# Designing a nanobody against an S4 domain protein

The target is an RNA-binding S4 domain-containing protein from a bacterium of the candidate division Zixibacteria. The sequence used may represent a single domain of it.

Target sequence: MRIDDYLSTVFLIKRRTVAKDWIQAGKVRLNGGRTKPGHDVNAGDLIEIYYKNHKLKVEVLEVPGKSIPKAQAENYYKPIEDLEV

Starting nanobody: QVQLVESGGGSVQAGGSLRLSCAASGSIDDFFIMAWFRQAPGKGREGVAVIDDDTDYADAVKGRFTISQDNAKNTLYLQMNSLKPEDTAMYYCAAHYYYLPSFEAIAASRSVYWGQGTQVTVSS

Backbone model:
Amino acid sequence: MRIDDYLSTVFLIKRRTVAKDWIQAGKVRLNGGRTKPGHDVNAGDLIEIYYKNHKLKVEVLEVPGKSIPKAQAENYYKPIEDLEV
Amino acid sequence: QVQLVESGGGSVQAGGSLRLSCAASGSIDDFFIMAWFRQAPGKGREGVAVIDDDTDYADAVKGRFTISQDNAKNTLYLQMNSLKPEDTAMYYCAAHYYYLPSFEAIAASRSVYWGQGTQVTVSS
């Protein structure tokens, strides 16, 4: 699954188009580095998201094969860092 | 930094209405969810209403309270109708950058931004 699709599918970013824009703007890091919207995500990957005043770092627990219910979002990632910046 | 400032609280007779506002220092469209919580004296903080793409309410307020937001004004609202004495509490605005699945998850999270609160007092 592409990282732009993953981030929207697990409800970390509202929409895939927003996720794509943020990745292209350098607001999303994959395993410590810049990435592209089309880069695949695997279990064990580390994703950093720079919201306006907030940094989230997650470990990918599972990559969904399809859309998921919102109630299941927490099964797919584990927050590691969750800081105001 | 994120700043949330509640207003619109006050004293009202039972059956009355109030509208609470929560002004954000930045764009509220950046948050995945926003919510209202309340805390009565000597009780824990409880969820009242939450908005993301949908709205949801605590059973005690369903049909009487309405959550809404105005992105142009960076303001979250809580319209409270048919107020009861048991609605007396300090009301708090909450905001979070990603989805949380329940009021309990929001209340437990260390990454939720909270306002200072506004007092609502409902007299018999």

The target's site spans loops (residues 11–14 and 52–53), strands carrying Tyr51, His54, Leu56 and Asp82, and a helical stretch around Lys70 and Glu74. Numbering is sequential along each chain and follows no antibody scheme.

Every structure and effect described here is a computed prediction, with no binding measurements behind it. Each variant carries mutations in the binder and is compared with the working design, the best so far.

## 1. F32L and Y113R

The binder's Phe32, in CDR1, rests against the target's Phe11, Ile13 and Lys14. Tyr113, in CDR3, hydrogen-bonds to the target's His54 and Asn53 backbone.

Predicted affinity falls, so the starting design stays. Leu32 reaches only the target's Phe11, while Arg113 trades the hydrogen bonds for a salt bridge with its Glu84. The new charge pair apparently cannot repay the losses, though either mutation could be responsible.

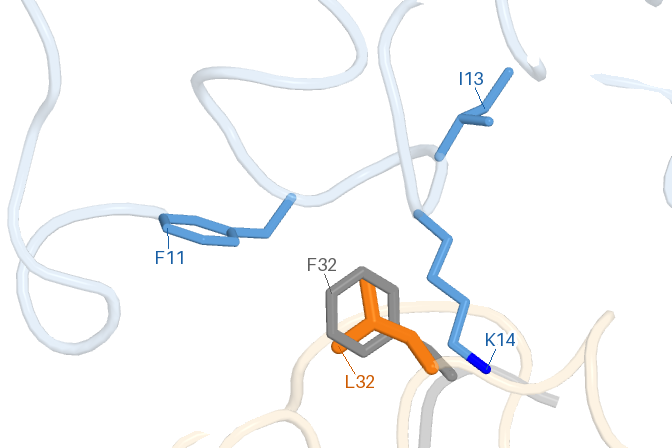
F32L beside the target's Phe11, Ile13 and Lys14, with the old side chain gray, the new one orange and target residues blue. These views use one predicted model apiece and draw its polar contacts as dashes; the text goes by what most predictions agree on, which may be fewer bonds.

## 2. Y99H

In CDR3, the binder's Tyr99 lies against the target's Phe11 and Lys70 and makes a backbone-to-backbone hydrogen bond with Phe11.

Predicted affinity rises sharply, and this becomes the working design. His99 keeps those contacts and adds a hydrogen bond to the target's Lys70 backbone, while binder Tyr97 gains one to the Lys52 backbone. The added bonds may help, or a ring shorter than tyrosine may simply fit better.

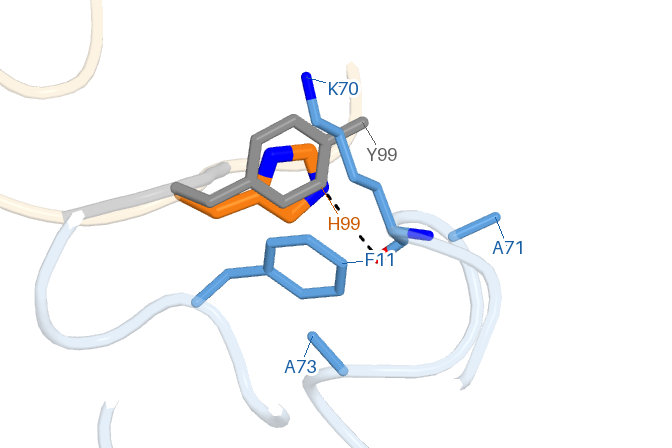
Y99H with the target's Phe11, Lys70, Ala71 and Ala73.

## 3. Y97E

Besides its new hydrogen bond, the binder's Tyr97 leans on the target's Tyr51 and His54.

The variant is dropped after a steep fall in predicted affinity. No reliable binding mode emerges. Glutamate probably makes a poor substitute because it lacks a flat ring and is costly to strip of water.

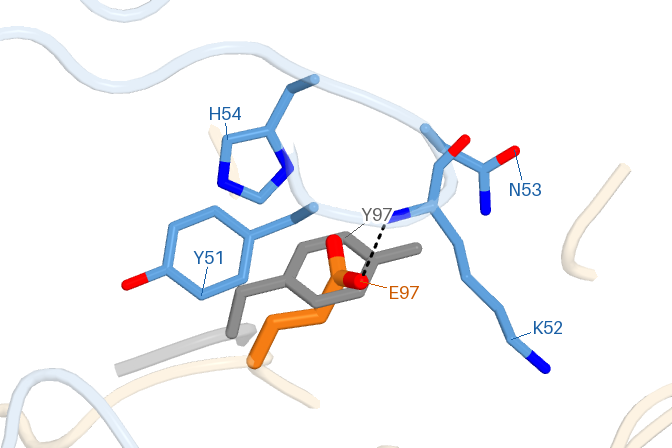
Y97E with the target's Tyr51, Lys52, Asn53 and His54.

## 4. D54E and Y98Q

Asp54, in the binder's CDR2, only grazes the target's Lys70. Tyr98, in CDR3, nestles among the target's Leu12, Tyr51, Leu56 and Asp82, hydrogen-bonding to the last.

Predicted affinity falls heavily, and the complex cannot be modelled with confidence. Removing the well-packed ring is the likelier cause, but neither mutation is tested alone.

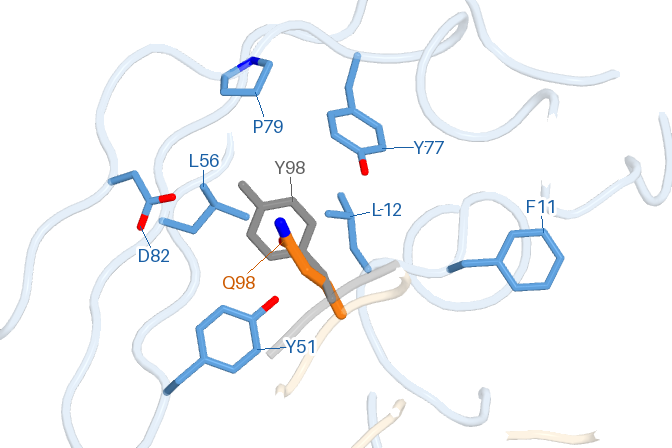
Y98Q amid target residues including Leu12, Tyr51, Leu56 and Asp82.

## 5. D30W and P101R

The binder's Asp30 (CDR1) brushes the target's Lys52, and Pro101 (CDR3) sits against its Glu74.

Here predicted affinity falls a long way. Trp30 meets the target's Trp22, Lys27, Tyr51 and Lys52, and Arg101 forms a salt bridge with Glu74. However, binder Tyr97 and Tyr113 lose hydrogen bonds, suggesting that the new contacts come at the expense of established ones.

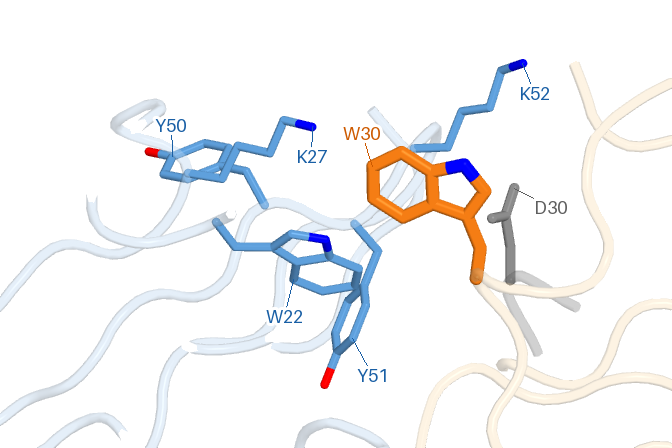
D30W with the target's Trp22, Lys27, Tyr50, Tyr51 and Lys52.

## 6. F31L and S111F

Phe31, in the binder's CDR1, makes a backbone hydrogen bond to the target's Lys14. Ser111, in CDR3, touches and hydrogen-bonds to the target's Asp82.

A large fall in predicted affinity follows, with no trustworthy pose. Phe111 has no hydroxyl to offer the carboxylate and may crowd it, although Leu31 could also contribute.

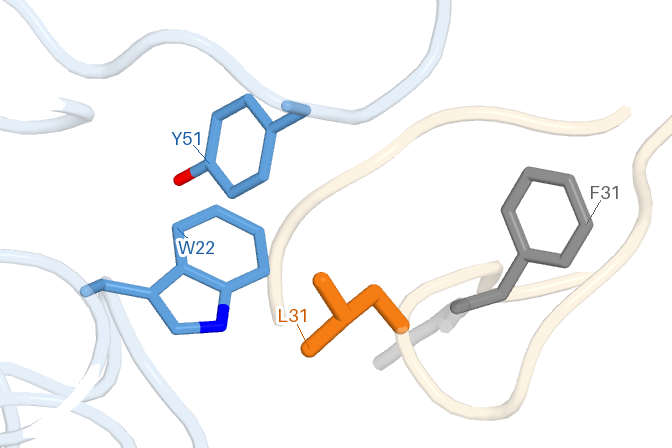
F31L near the target's Trp22 and Tyr51.

## 7. Y97R and P101T

These mutations replace the binder's Tyr97 ring, beside the target's Tyr51 and His54, and its Pro101, beside the target's Glu74.

Predicted affinity falls steeply, and the binder's placement is uncertain. With both charges now faring badly at position 97, the ring itself seems important, though Thr101 complicates this comparison.

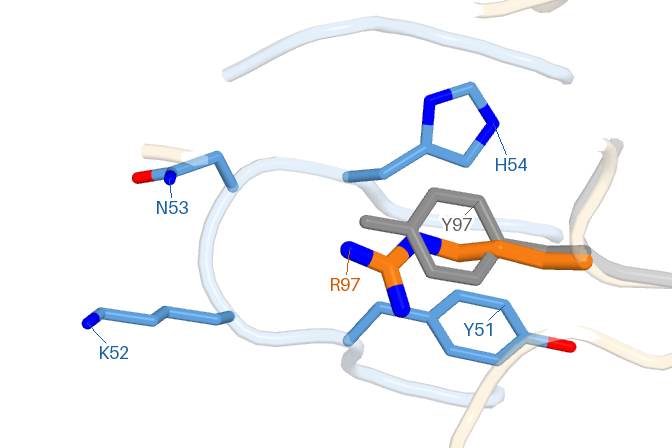
Y97R with the target's Tyr51, Lys52, Asn53 and His54.

## 8. F31L and S111P

The binder's Phe31 and Ser111, hydrogen-bond partners of the target's Lys14 and Asp82 respectively, now become leucine and proline.

Predicted affinity falls far, leaving no dependable model. Proline removes the hydroxyl and constrains the backbone, but Leu31 is shared with variant 6 and might explain both results.

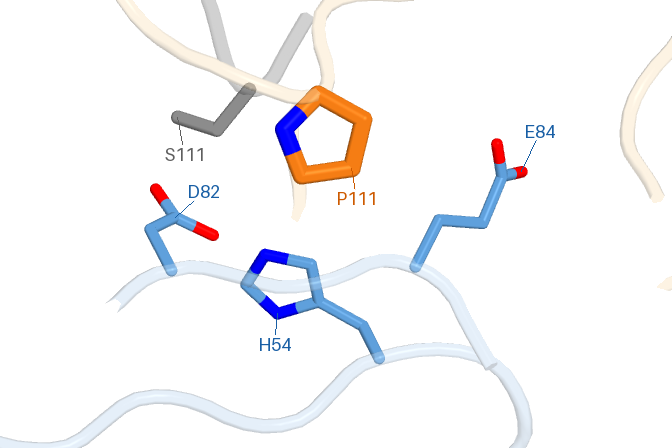
S111P with the target's His54, Asp82 and Glu84.

## 9. D54E and Y113S

The binder's Asp54 lies at the edge of the target's Lys70. Tyr113 hydrogen-bonds to the target's His54 and contacts both it and Glu84.

The pair brings a large fall in predicted affinity and no convincing complex. Serine retains a hydroxyl but probably lacks tyrosine's reach. The share due to Glu54 is unknown.

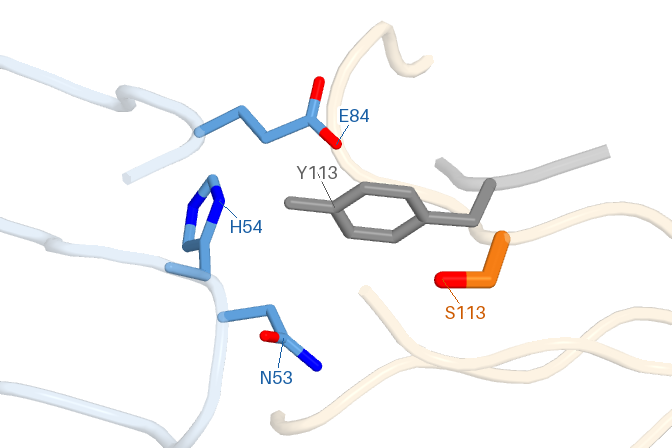
Y113S with the target's Asn53, His54 and Glu84.

## 10. F32H and Y113W

Both binder rings are exchanged for others: Phe32, against the target's Phe11, Ile13 and Lys14, and Tyr113, against its His54 and Glu84.

Predicted affinity falls markedly. The binder shifts, with His32 retaining only the target's Phe11 and Trp113 lying against its Lys52 and Asn53. Binder Tyr97 loses its hold on the target's His54 and Lys52 backbone. Being aromatic appears insufficient at one or both positions.

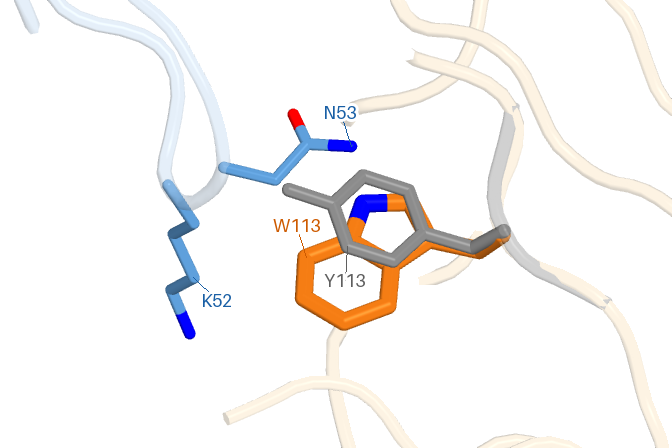
Y113W by the target's Lys52 and Asn53, with the old binder laid onto the new pose.

## 11. D29N and A108G

The binder's Asp29 (CDR1) holds the target's Lys14 through a salt bridge and a backbone hydrogen bond. Ala108 (CDR3) has no lasting target contact.

Predicted affinity rises, and both mutations enter the working design. Neither new residue touches the target consistently, but binder Tyr98 gains contact with the target's Tyr77, and Pro101 with its Ala71. The loops may settle differently; the contacts offer no direct explanation.

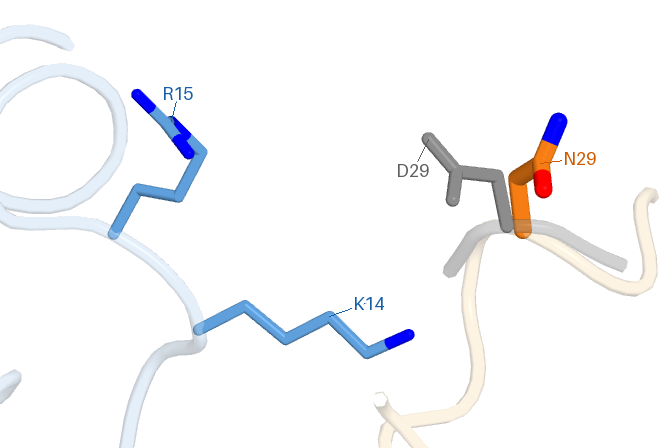
D29N near the target's Lys14 and Arg15.

## 12. D54Y and Y98E

The binder's Asp54 now forms a salt bridge with the target's Lys70, while Tyr98 sits among its Leu12, Tyr51, Leu56, Tyr77 and Asp82.

Predicted affinity falls drastically, with no credible pose. Glu98 would bring negative charge to a largely hydrophobic patch beside an aspartate, but Tyr54 may also be harmful.

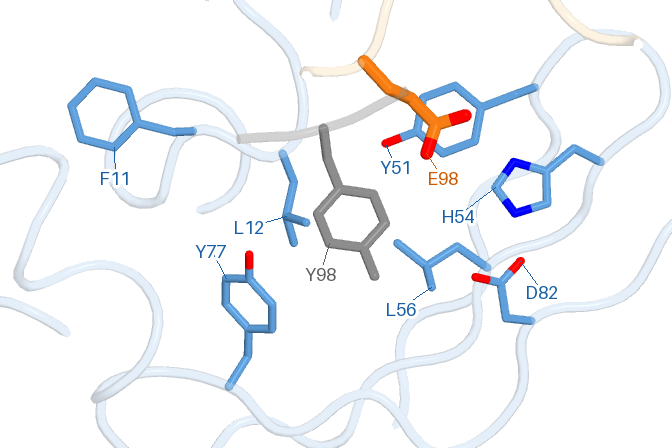
Y98E amid target residues including Leu12, Tyr51, Leu56, Tyr77 and Asp82.

## 13. D54A and P101S

This variant changes binder Asp54, paired with the target's Lys70, and Pro101, which touches the target's Ala71 and Glu74.

Predicted affinity holds about level, and the working design stays. Ala54 loses the salt bridge, while Ser101 keeps the target's Ala71 and hydrogen-bonds to its Glu74. Either both changes matter little or they cancel.

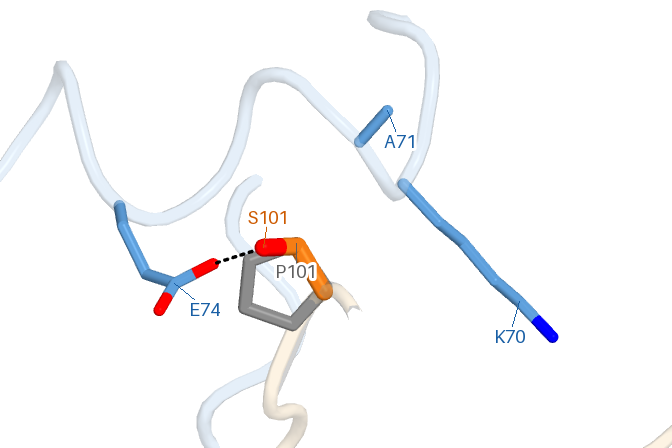
P101S with the target's Lys70, Ala71 and Glu74.

## 14. D54Y

Tyrosine replaces the binder's Asp54, partner of the target's Lys70, this time alone.

The result is a large fall in predicted affinity. Tyr54 finds no stable contact, binder Asp53 takes over the salt bridge, and Tyr98 loses the target's Tyr77. Since alanine was tolerated alongside Ser101, bulk may matter more than the lost charge. This mutation could also account for variant 12.

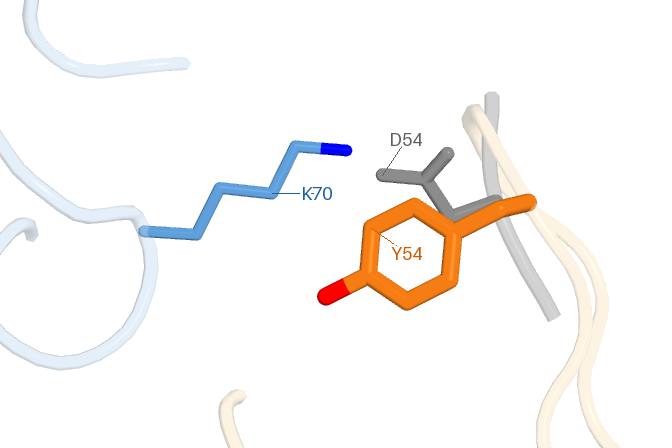
D54Y near the target's Lys70.

## 15. D53Y and S111A

Asp53, in the binder's CDR2, makes only glancing contact with the target's Lys14 and Lys70. Ser111 hydrogen-bonds to the target's Asp82.

Predicted affinity falls substantially. Tyr53 gains packing with the target's Phe11 and Lys14 and a hydrogen bond to the Lys14 backbone, but Ala111 loses the bond to Asp82. Binder Val2, Tyr98 and Tyr113 also lose contacts, so the strand side of the interface seems to loosen.

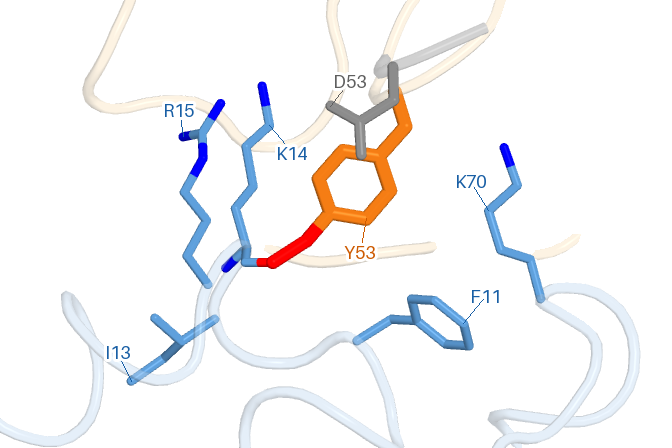
D53Y with the target's Phe11, Ile13, Lys14, Arg15 and Lys70.

## 16. H99F and A105R

The binder's His99 lies against the target's Phe11 and Lys70, hydrogen-bonding to both backbones. Ala105, in CDR3, makes no persistent contact.

Predicted affinity rises, giving a new working design. Phe99 keeps the packing and the bond to the target's Phe11 but loses the bond to Lys70, which is therefore apparently dispensable. Arg105 forms a salt bridge with the target's Glu74, a plausible but unisolated source of the gain.

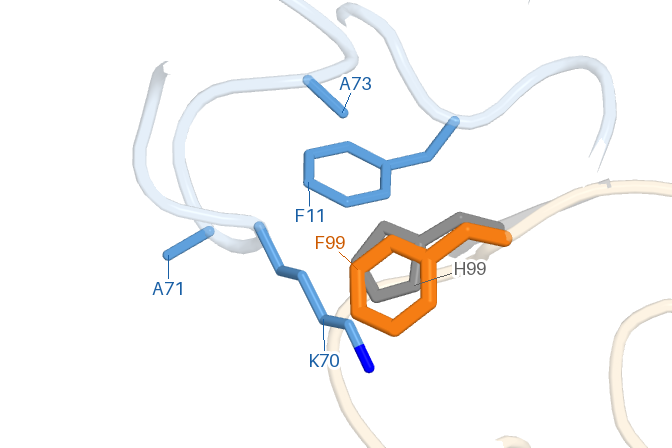
H99F with the target's Phe11, Lys70, Ala71 and Ala73.

## 17. F31D and R105A

The binder's Phe31 now only skims the target's Lys14, while Arg105 pairs with the target's Glu74.

The variant is set aside, as predicted affinity falls sharply and no pose is reliable. Losing the salt bridge may contribute. Phe31 might also support the shape of CDR1, a role its sparse target contact would not reveal.

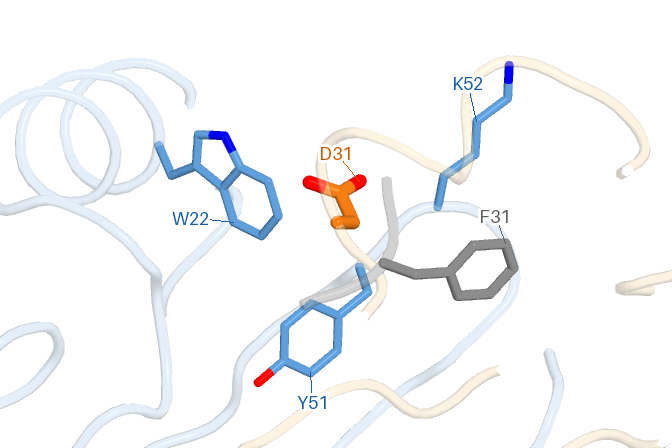
F31D near the target's Trp22, Tyr51 and Lys52, with the variant laid onto the earlier design's pose.

## What the target wants from a binder

Variant 16 is the best overall, carrying D29N, Y99F, A105R and A108G relative to the start. Its interface is modelled confidently, and its predicted affinity is far higher.

Final nanobody: QVQLVESGGGSVQAGGSLRLSCAASGSINDFFIMAWFRQAPGKGREGVAVIDDDTDYADAVKGRFTISQDNAKNTLYLQMNSLKPEDTAMYYCAAHYYFLPSFERIAGSRSVYWGQGTQVTVSS

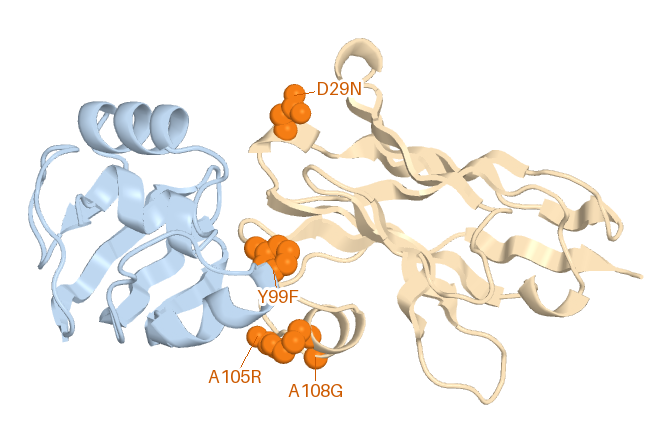
The final complex, with the target pale blue, the binder pale orange and side chains that differ from the start as orange spheres.

The predictions favor an aromatic core in CDR3. Binder Tyr97 covers the target's Tyr51 and His54, and Tyr98 fills the patch around its Leu12 and Leu56 while bonding to Asp82. Position 99 suits histidine or, alongside Arg105, phenylalanine against the target's Phe11 and Lys70.

Around that core, they favor keeping binder Phe31 and Phe32, the Ser111 hydroxyl for the target's Asp82, and Tyr113 for its His54, although these were changed only in pairs. Complementary charges complete the modelled interface: binder Asp52, Asp53 and Arg105 meet the target's Lys70, Lys14 and Glu74, respectively.

The clearest changes to avoid are glutamate at binder position 97 and tyrosine at 54, each predicted to weaken binding greatly by itself. More broadly, the predictions disfavor swapping the Tyr97 or Tyr98 rings for flexible polar side chains, and adding bulky residues whose new contacts displace existing ones.